# Designing a minibinder against a HicB family antitoxin

The target was a type II toxin-antitoxin system HicB family antitoxin from Cytophagales.

Target sequence: MKLTATIQKSEDGWFVGQIKELPAVIEQGKSVEELKKNLSEALEFYLETQRLLFDKTHQNQFFLKEEEFAFA

Starting binder: SEEEELEKFVERLEERLKEKIEIYMRFYKINGMDPKALILEMLEVFEEFIEMSVVRYFVEHPGDDAEFEELKQELKLRLYELVKERFGLSD

Modelled complex:
């Protein structure tokens, strides 16, 4: 499964991009390559932090197990 | 010190919030959107970013739920001031 990024070029020369599936992940860069790197870093930060937030807010729940979920 | 680490975190987060505001301003300009009409939507996104950042801070600097909520609220107030200044909204 892959995510989809939008890429736009501003008149001031910057590139702006956003992850369609996770619109809160939006970044900029002076090149498309820099933008993609920043998007990747922002996406990793978002996902890792959402996992930590889940753990903080669900401390009193009992789970049978946790498993990596891959969908394709 | 712990106070110095907190101050550094707050300063870096404020700088990051200023950068994100400008990213959204570019996004709005490219797409012909009115930033003032979308302030509340933008704030919702940035408040989530604040919460995520504070979660990460508390992983490295453990504290109780009251300290967590207090820092989150302080940063939200700073965000509101940054947005007010950027858009010229003073009352």
């Amino acid at each position: 499964m892959k995510l989809t990024a939008t890429i736009q070029k501003s008149e001031d020369g910057w590139f702006v991009g956003q992850i369609k599936e996770l619109p809160a992940v939006i970044e900029q860069g002076k090149s498309v390559e820099e933008l993609k790197k920043n998007l990747s870093e922002a996406l990793e930060f978002y996902l890792e932090t959402q996992r930590l937030l889940f753990d903080k807010t669900h401390q009193n729940q009992f789970f049978l197990k946790e498993e990596e979920f891959a969908f394709a | 010190s712990e106070e110095e680490e907190l101050e550094k975190f707050v300063e870096r987060l404020e700088e990051r919030l200023k950068e994100k505001i400008e990213i959204y301003m570019r996004f709005y300009k490219i797409n012909g959107m009115d930033p003032k009409a979308l302030i509340l939507e933008m704030l919702e996104v940035f408040e989530e970013f604040i919460e995520m950042s504070v979660v990460r801070y508390f992983v490295e600097h453990p504290g109780d739920d009251a300290e967590f909520e207090e820092l989150k609220q302080e940063l939200k107030l700073r965000l509101y001031e940054l947005v007010k200044e950027r858009f010229g909204l003073s009352d």

All structures and binding outcomes described here were computed, not measured.

## 1. Y24→F, R26→Y and F68→G

In the binder's first helix, Y24 touched target I26, while R26 lay against target S10, W14 and V16, salt-bridged to D12 and hydrogen-bonded to Q28. F68, in the third helix, touched target K56. With these mutations, predicted binding was impaired relative to the starting design, which remained the parent. The variant could not be placed reliably on the target. Losing arginine's polar contacts may have contributed, although the other mutations could also have mattered.

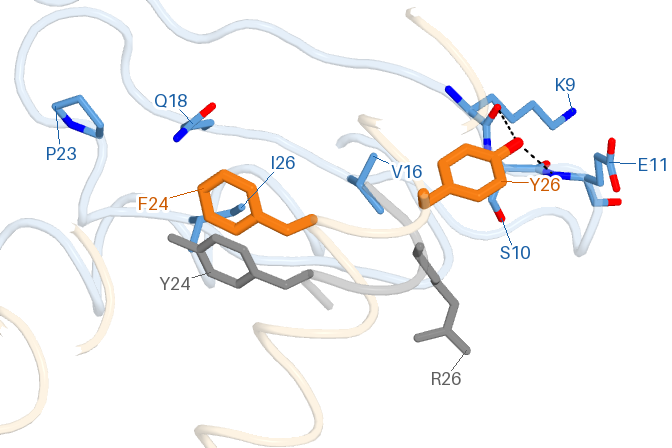
R26→Y and Y24→F near target S10, V16 and I26, with old side chains gray, new ones orange and target residues blue. Here and below, any dashes link polar atoms that lie close in one sampled model; a bond that most other predictions lack is treated as absent in the text.

## 2. L17→V, E48→S and V59→S

Binder L17, in the first helix, had no stable target contact. In the second helix, E48 grazed target A24 and Y46, and V59 touched L52. Predicted binding increased, and this variant became the parent. S59 still touched target L52, while V17 and S48 made no lasting contact, so the contacts did not explain the gain.

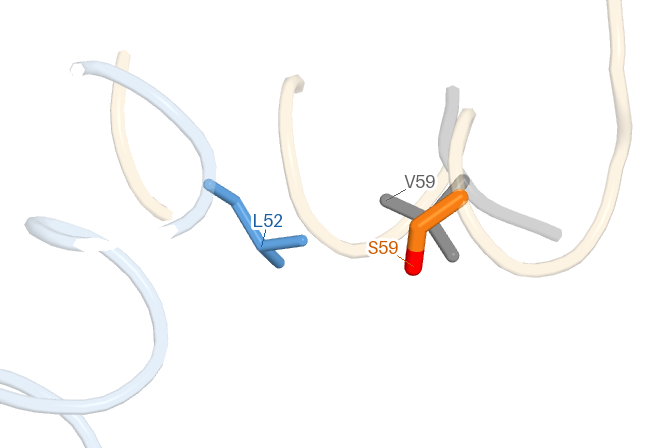
V59→S beside target L52.

## 3. E51→L and M52→Q

In the second helix, E51 rested on target L53, and M52 on target F45, Y46 and T49. The predicted outcome was much worse than the parent's. L51 kept its contact. Q52 left target F45, stayed against Y46 and T49, and hydrogen-bonded to T49 and Q50. Those bonds may not have repaid the cost of stripping water from a polar amide.

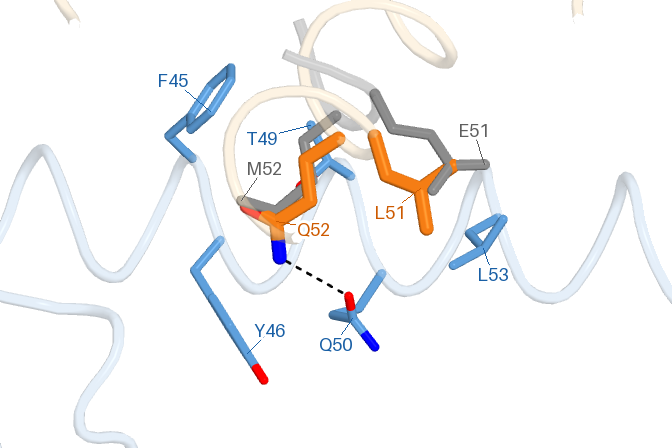
M52→Q and E51→L near target F45, Y46, T49, Q50 and L53.

## 4. E19→H, Y24→F and M52→Q

Binder E19 brushed target Q28, Y24 touched I26, and M52 covered F45, Y46 and T49. The variant was expected to fall far short of the parent. H19 and F24 preserved the old contacts, but Q52 touched only target Y46 and T49. Binder K20 gained a hydrogen bond to the target I26 backbone, while R16 lost its salt bridge to target E27 and F49 left target F45. Glutamine at 52, shared with the previous variant, was a plausible cause.

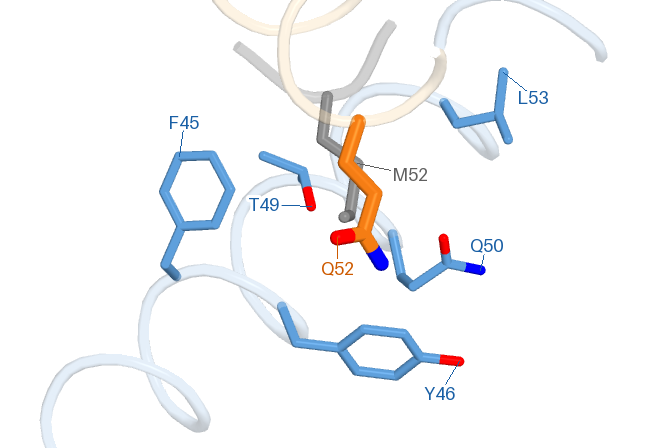
M52→Q near target F45, Y46 and T49.

## 5. R26→F and F27→L

Binder R26 made polar contacts with target D12 and Q28 and lay on W14 and V16; its neighbor F27 covered V16 and I26. Modelled engagement of the target waned sharply, and no dependable binding arrangement emerged. Phenylalanine cannot supply arginine's charge or hydrogen bonds, and leucine offers less surface than an aromatic ring, so either mutation could have weakened the hold on the target's strands.

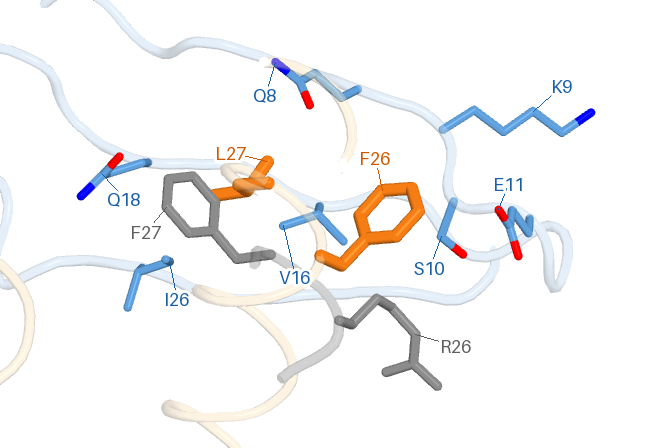
R26→F and F27→L near target S10, V16, Q18 and I26.

## 6. E51→V and D65→W

Binder E51 touched target L53, and D65, in the third helix, formed a salt bridge with target K56. Carrying both mutations, the binder was predicted to bind less well than the parent. V51 still met L53, and W65 lay against K56. The ring was perhaps a poor substitute for a complementary charge.

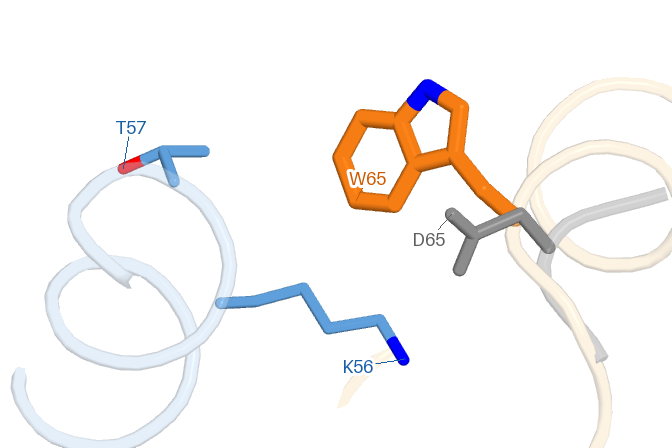
D65→W beside target K56 and T57.

## 7. L6→V, E15→K and E22→A

None of these first-helix residues had a persistent target contact. The predicted change in binding was a large decrease, and the variant's position on the target was uncertain. No direct contact explained this; altered charge or helix stability may have been responsible.

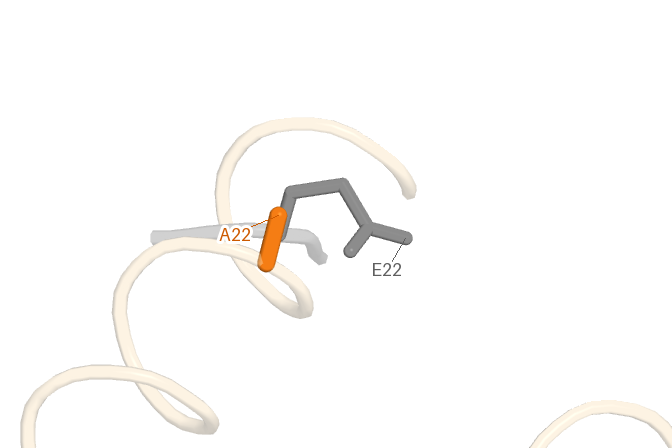
E22→A, with no target residue close enough to be drawn.

## 8. M52→R and R56→A

Binder M52 lay on target F45, Y46 and T49, while R56, a helical turn away, touched F45 and salt-bridged to target E48. Here the prediction was much better, and the variant became the parent. R52 lay along target Y46, T49 and Q50 and hydrogen-bonded to T49, whereas A56 only skimmed T49 and L52. Binder Y24 gained a hydrogen bond to the target A24 backbone, and F27 reached target Q18.

Arginine combines a long, partly nonpolar stem with a hydrogen-bonding tip, which probably suited this mixed surface. Alanine may have made room for it, but the two effects were not separated.

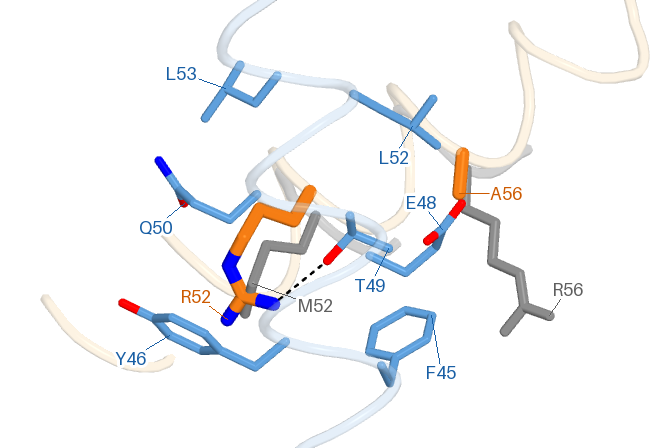
M52→R and R56→A near target F45, Y46, E48, T49, Q50 and L52.

## 9. E19→H and R52→Q

Binder E19 now had no stable contact, while R52 held target Y46, T49 and Q50. The variant was expected to bind far more weakly than the new parent. H19 touched target Q28. Q52 kept Y46 and T49, but its hydrogen bond went to Q50 instead of T49. The binder's R16 salt bridge, Y24 hydrogen bond and F27 contact with target Q18 disappeared, suggesting a shift across the interface.

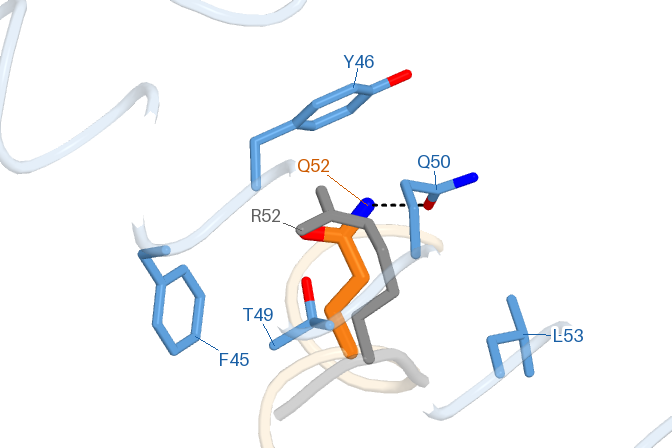
R52→Q near target Y46, T49 and Q50.

## 10. R16→K, R52→Q and Y57→F

Binder R16 paired with target E27, R52 hydrogen-bonded to T49, and Y57 had no regular partner. Computed engagement fell steeply. K16 and F57 made no stable contact, although binder K20 took over the bridge to E27. Q52 again bonded to target Q50, and the Y24 hydrogen bond and F27 contact with target Q18 were lost. The recurring glutamine was the likeliest cause.

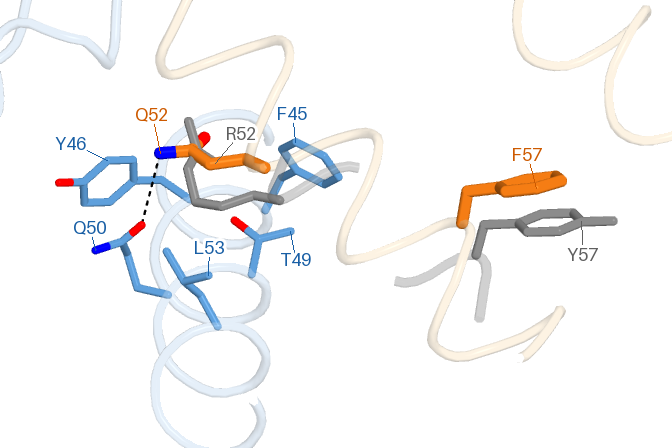
R52→Q and Y57→F, with target F45, Y46, T49 and Q50.

## 11. L6→V, F27→K and R52→Q

Binder L6 had no steady partner, F27 covered target V16, Q18 and I26, and R52 lay along Y46, T49 and Q50. Predicted binding was severely impaired. V6 made no lasting contact, K27 offered only a hydrogen bond to target Q18, and Q52 bonded to Q50. Binder K20 again replaced R16 at target E27. Removing the ring from nonpolar V16 and I26 probably added to any cost of glutamine.

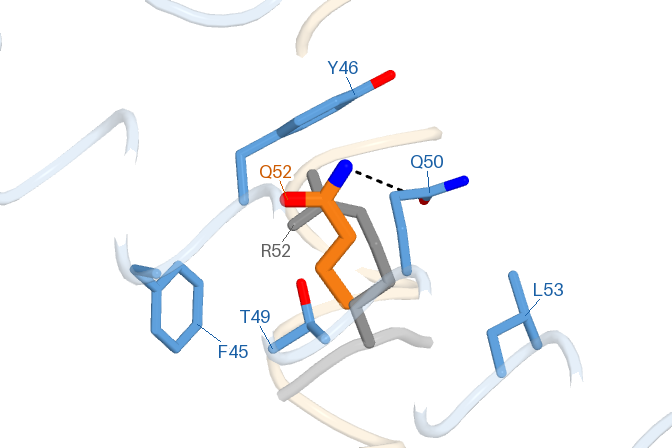
R52→Q near target Y46, T49 and Q50.

## 12. E2→W, R16→K and E51→K

Binder E2 had no stable contact, R16 bridged to target E27, and E51 touched L53. Predicted binding decreased. K51 still touched L53, but neither W2 nor K16 engaged the target. Binder Y24 lost its hydrogen bond, and R26 and F27 left target S10 and Q18, respectively. Lysine kept the charge at 16 but may have lacked arginine's reach.

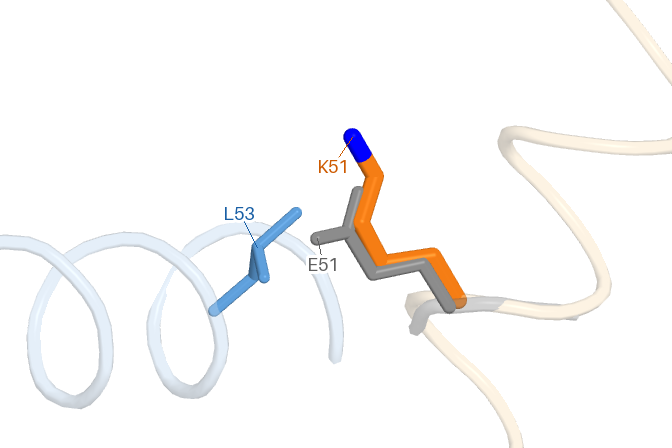
E51→K beside target L53.

## 13. R26→Q, A56→K and S59→I

Binder R26 spanned target S10, D12, W14, V16 and Q28, A56 skimmed T49 and L52, and S59 touched L52. The predicted result was far worse. Q26 retained only target V16. The new lysine bridged to target E48 and touched T49 and L52, and I59 stayed on L52. These contacts apparently could not offset the loss of arginine's network, though the larger side chains may have carried their own cost.

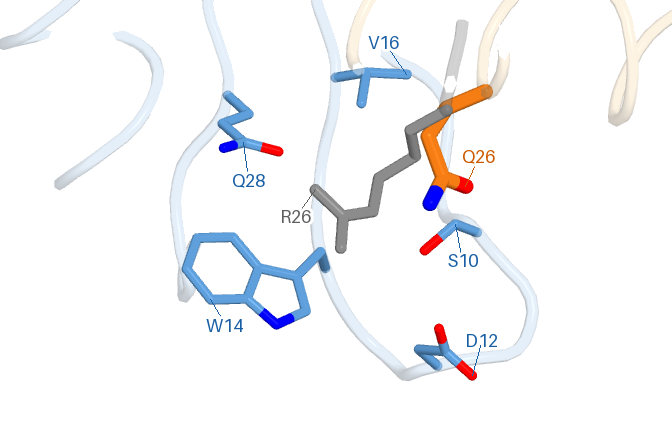
R26→Q near target S10, D12, W14, V16 and Q28.

## 14. L38→V and R52→Q

Binder L38, in the second helix, had no persistent target contact, whereas R52 hydrogen-bonded to target T49. The variant was expected to trail the parent by a wide margin. V38 also lacked contacts, Q52 bonded to target Q50, and binder Y24 lost its hydrogen bond. This pointed most directly to position 52, although V38 might have affected the binder's fold.

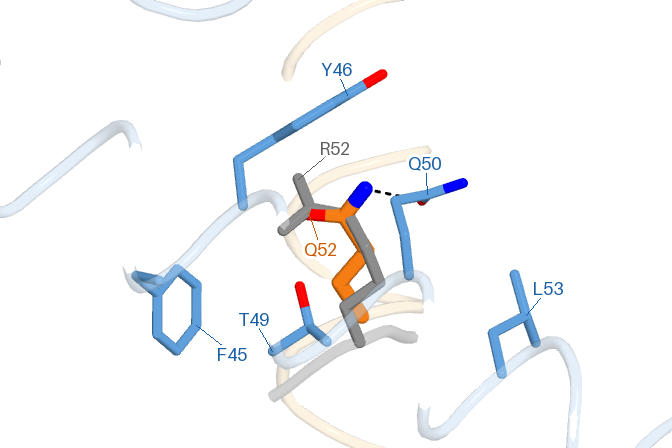
R52→Q near target Y46, T49 and Q50.

## 15. F49→A and E51→D

Binder F49 rested against target F45, and E51 against L53. Modelled engagement weakened. D51 kept its contact, but A49 no longer reached the target, probably leaving F45 less covered. Binder K20 replaced R16 at target E27, and binder E19 approached that same acidic residue, a potentially repulsive pairing.

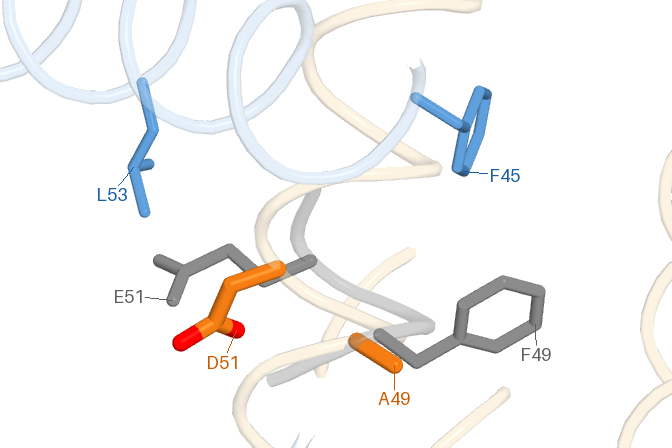
E51→D and F49→A near target F45 and L53.

## 16. R52→Q and S53→Y

Binder R52 lay along target Y46, T49 and Q50, and S53 grazed F45. Predicted binding was impaired. Q52 touched only target T49, while Y53 and binder A56 both met F45. The R16 salt bridge and Y24 hydrogen bond were lost. The decline was smaller than in the other glutamine variants, so covering F45 may have partly compensated.

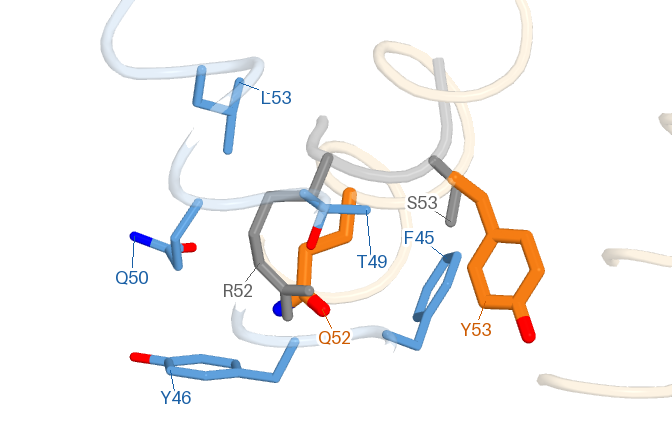
R52→Q and S53→Y near target F45, Y46 and T49.

## 17. E51→L and R52→Q

Binder E51 touched target L53, and R52 contacted Y46, T49 and Q50. Predicted binding showed a large decrease. L51 stayed on L53, while Q52 touched Y46 and T49 without a hydrogen bond. Binder K20 gained polar contacts with target I26 and E27, but Y24 lost its hydrogen bond. Glutamine again seemed a poor fit, although leucine may have shared the cost.

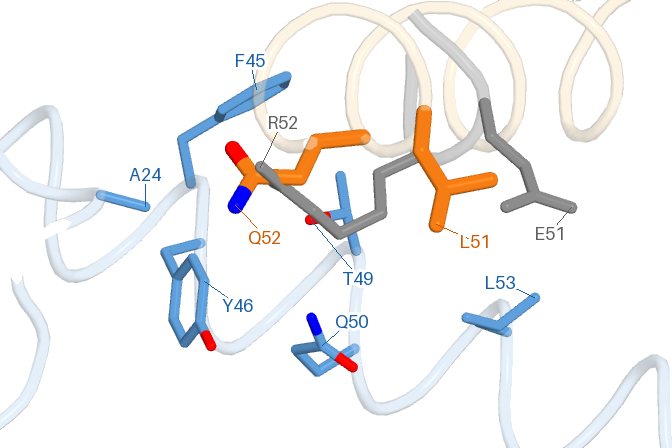
R52→Q and E51→L near target Y46, T49, Q50 and L53.

## The final design and what the target favors

Variant 8 was the best overall, with a confidently modelled interface and far better predicted binding than the start. It carried L17→V, E48→S, V59→S, M52→R and R56→A.

Final binder: SEEEELEKFVERLEERVKEKIEIYMRFYKINGMDPKALILEMLEVFESFIERSVVAYFSEHPGDDAEFEELKQELKLRLYELVKERFGLSD

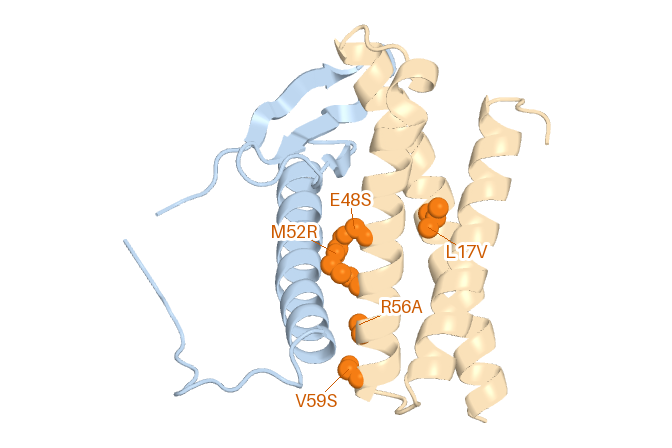
The final complex, with the target pale blue, the binder pale orange and side chains that differ from the start as orange spheres.

On the target's strands, the predictions favored arginine at binder position 26, reaching D12 and Q28, and an aromatic ring at 27 over V16 and I26. They also supported R16 opposite target E27 and Y24 beside the target A24 backbone. Binder I23, I30 and N31 completed this face but were never varied.

On the target's helix, the predictions favored arginine at binder position 52, along Y46, T49 and Q50, combined with alanine at 56. Binder F49 covered target F45, serine sufficed at 59, and D65 and F68 met target K56. No variant that replaced binder E51 improved, even though each kept the contact with target L53.

Because mutations always came in groups, these preferences were inferences. The predictions argued most consistently against glutamine at binder position 52 and against replacing R26, and more tentatively against removing the rings at 27 and 49 or the negative charge at 65.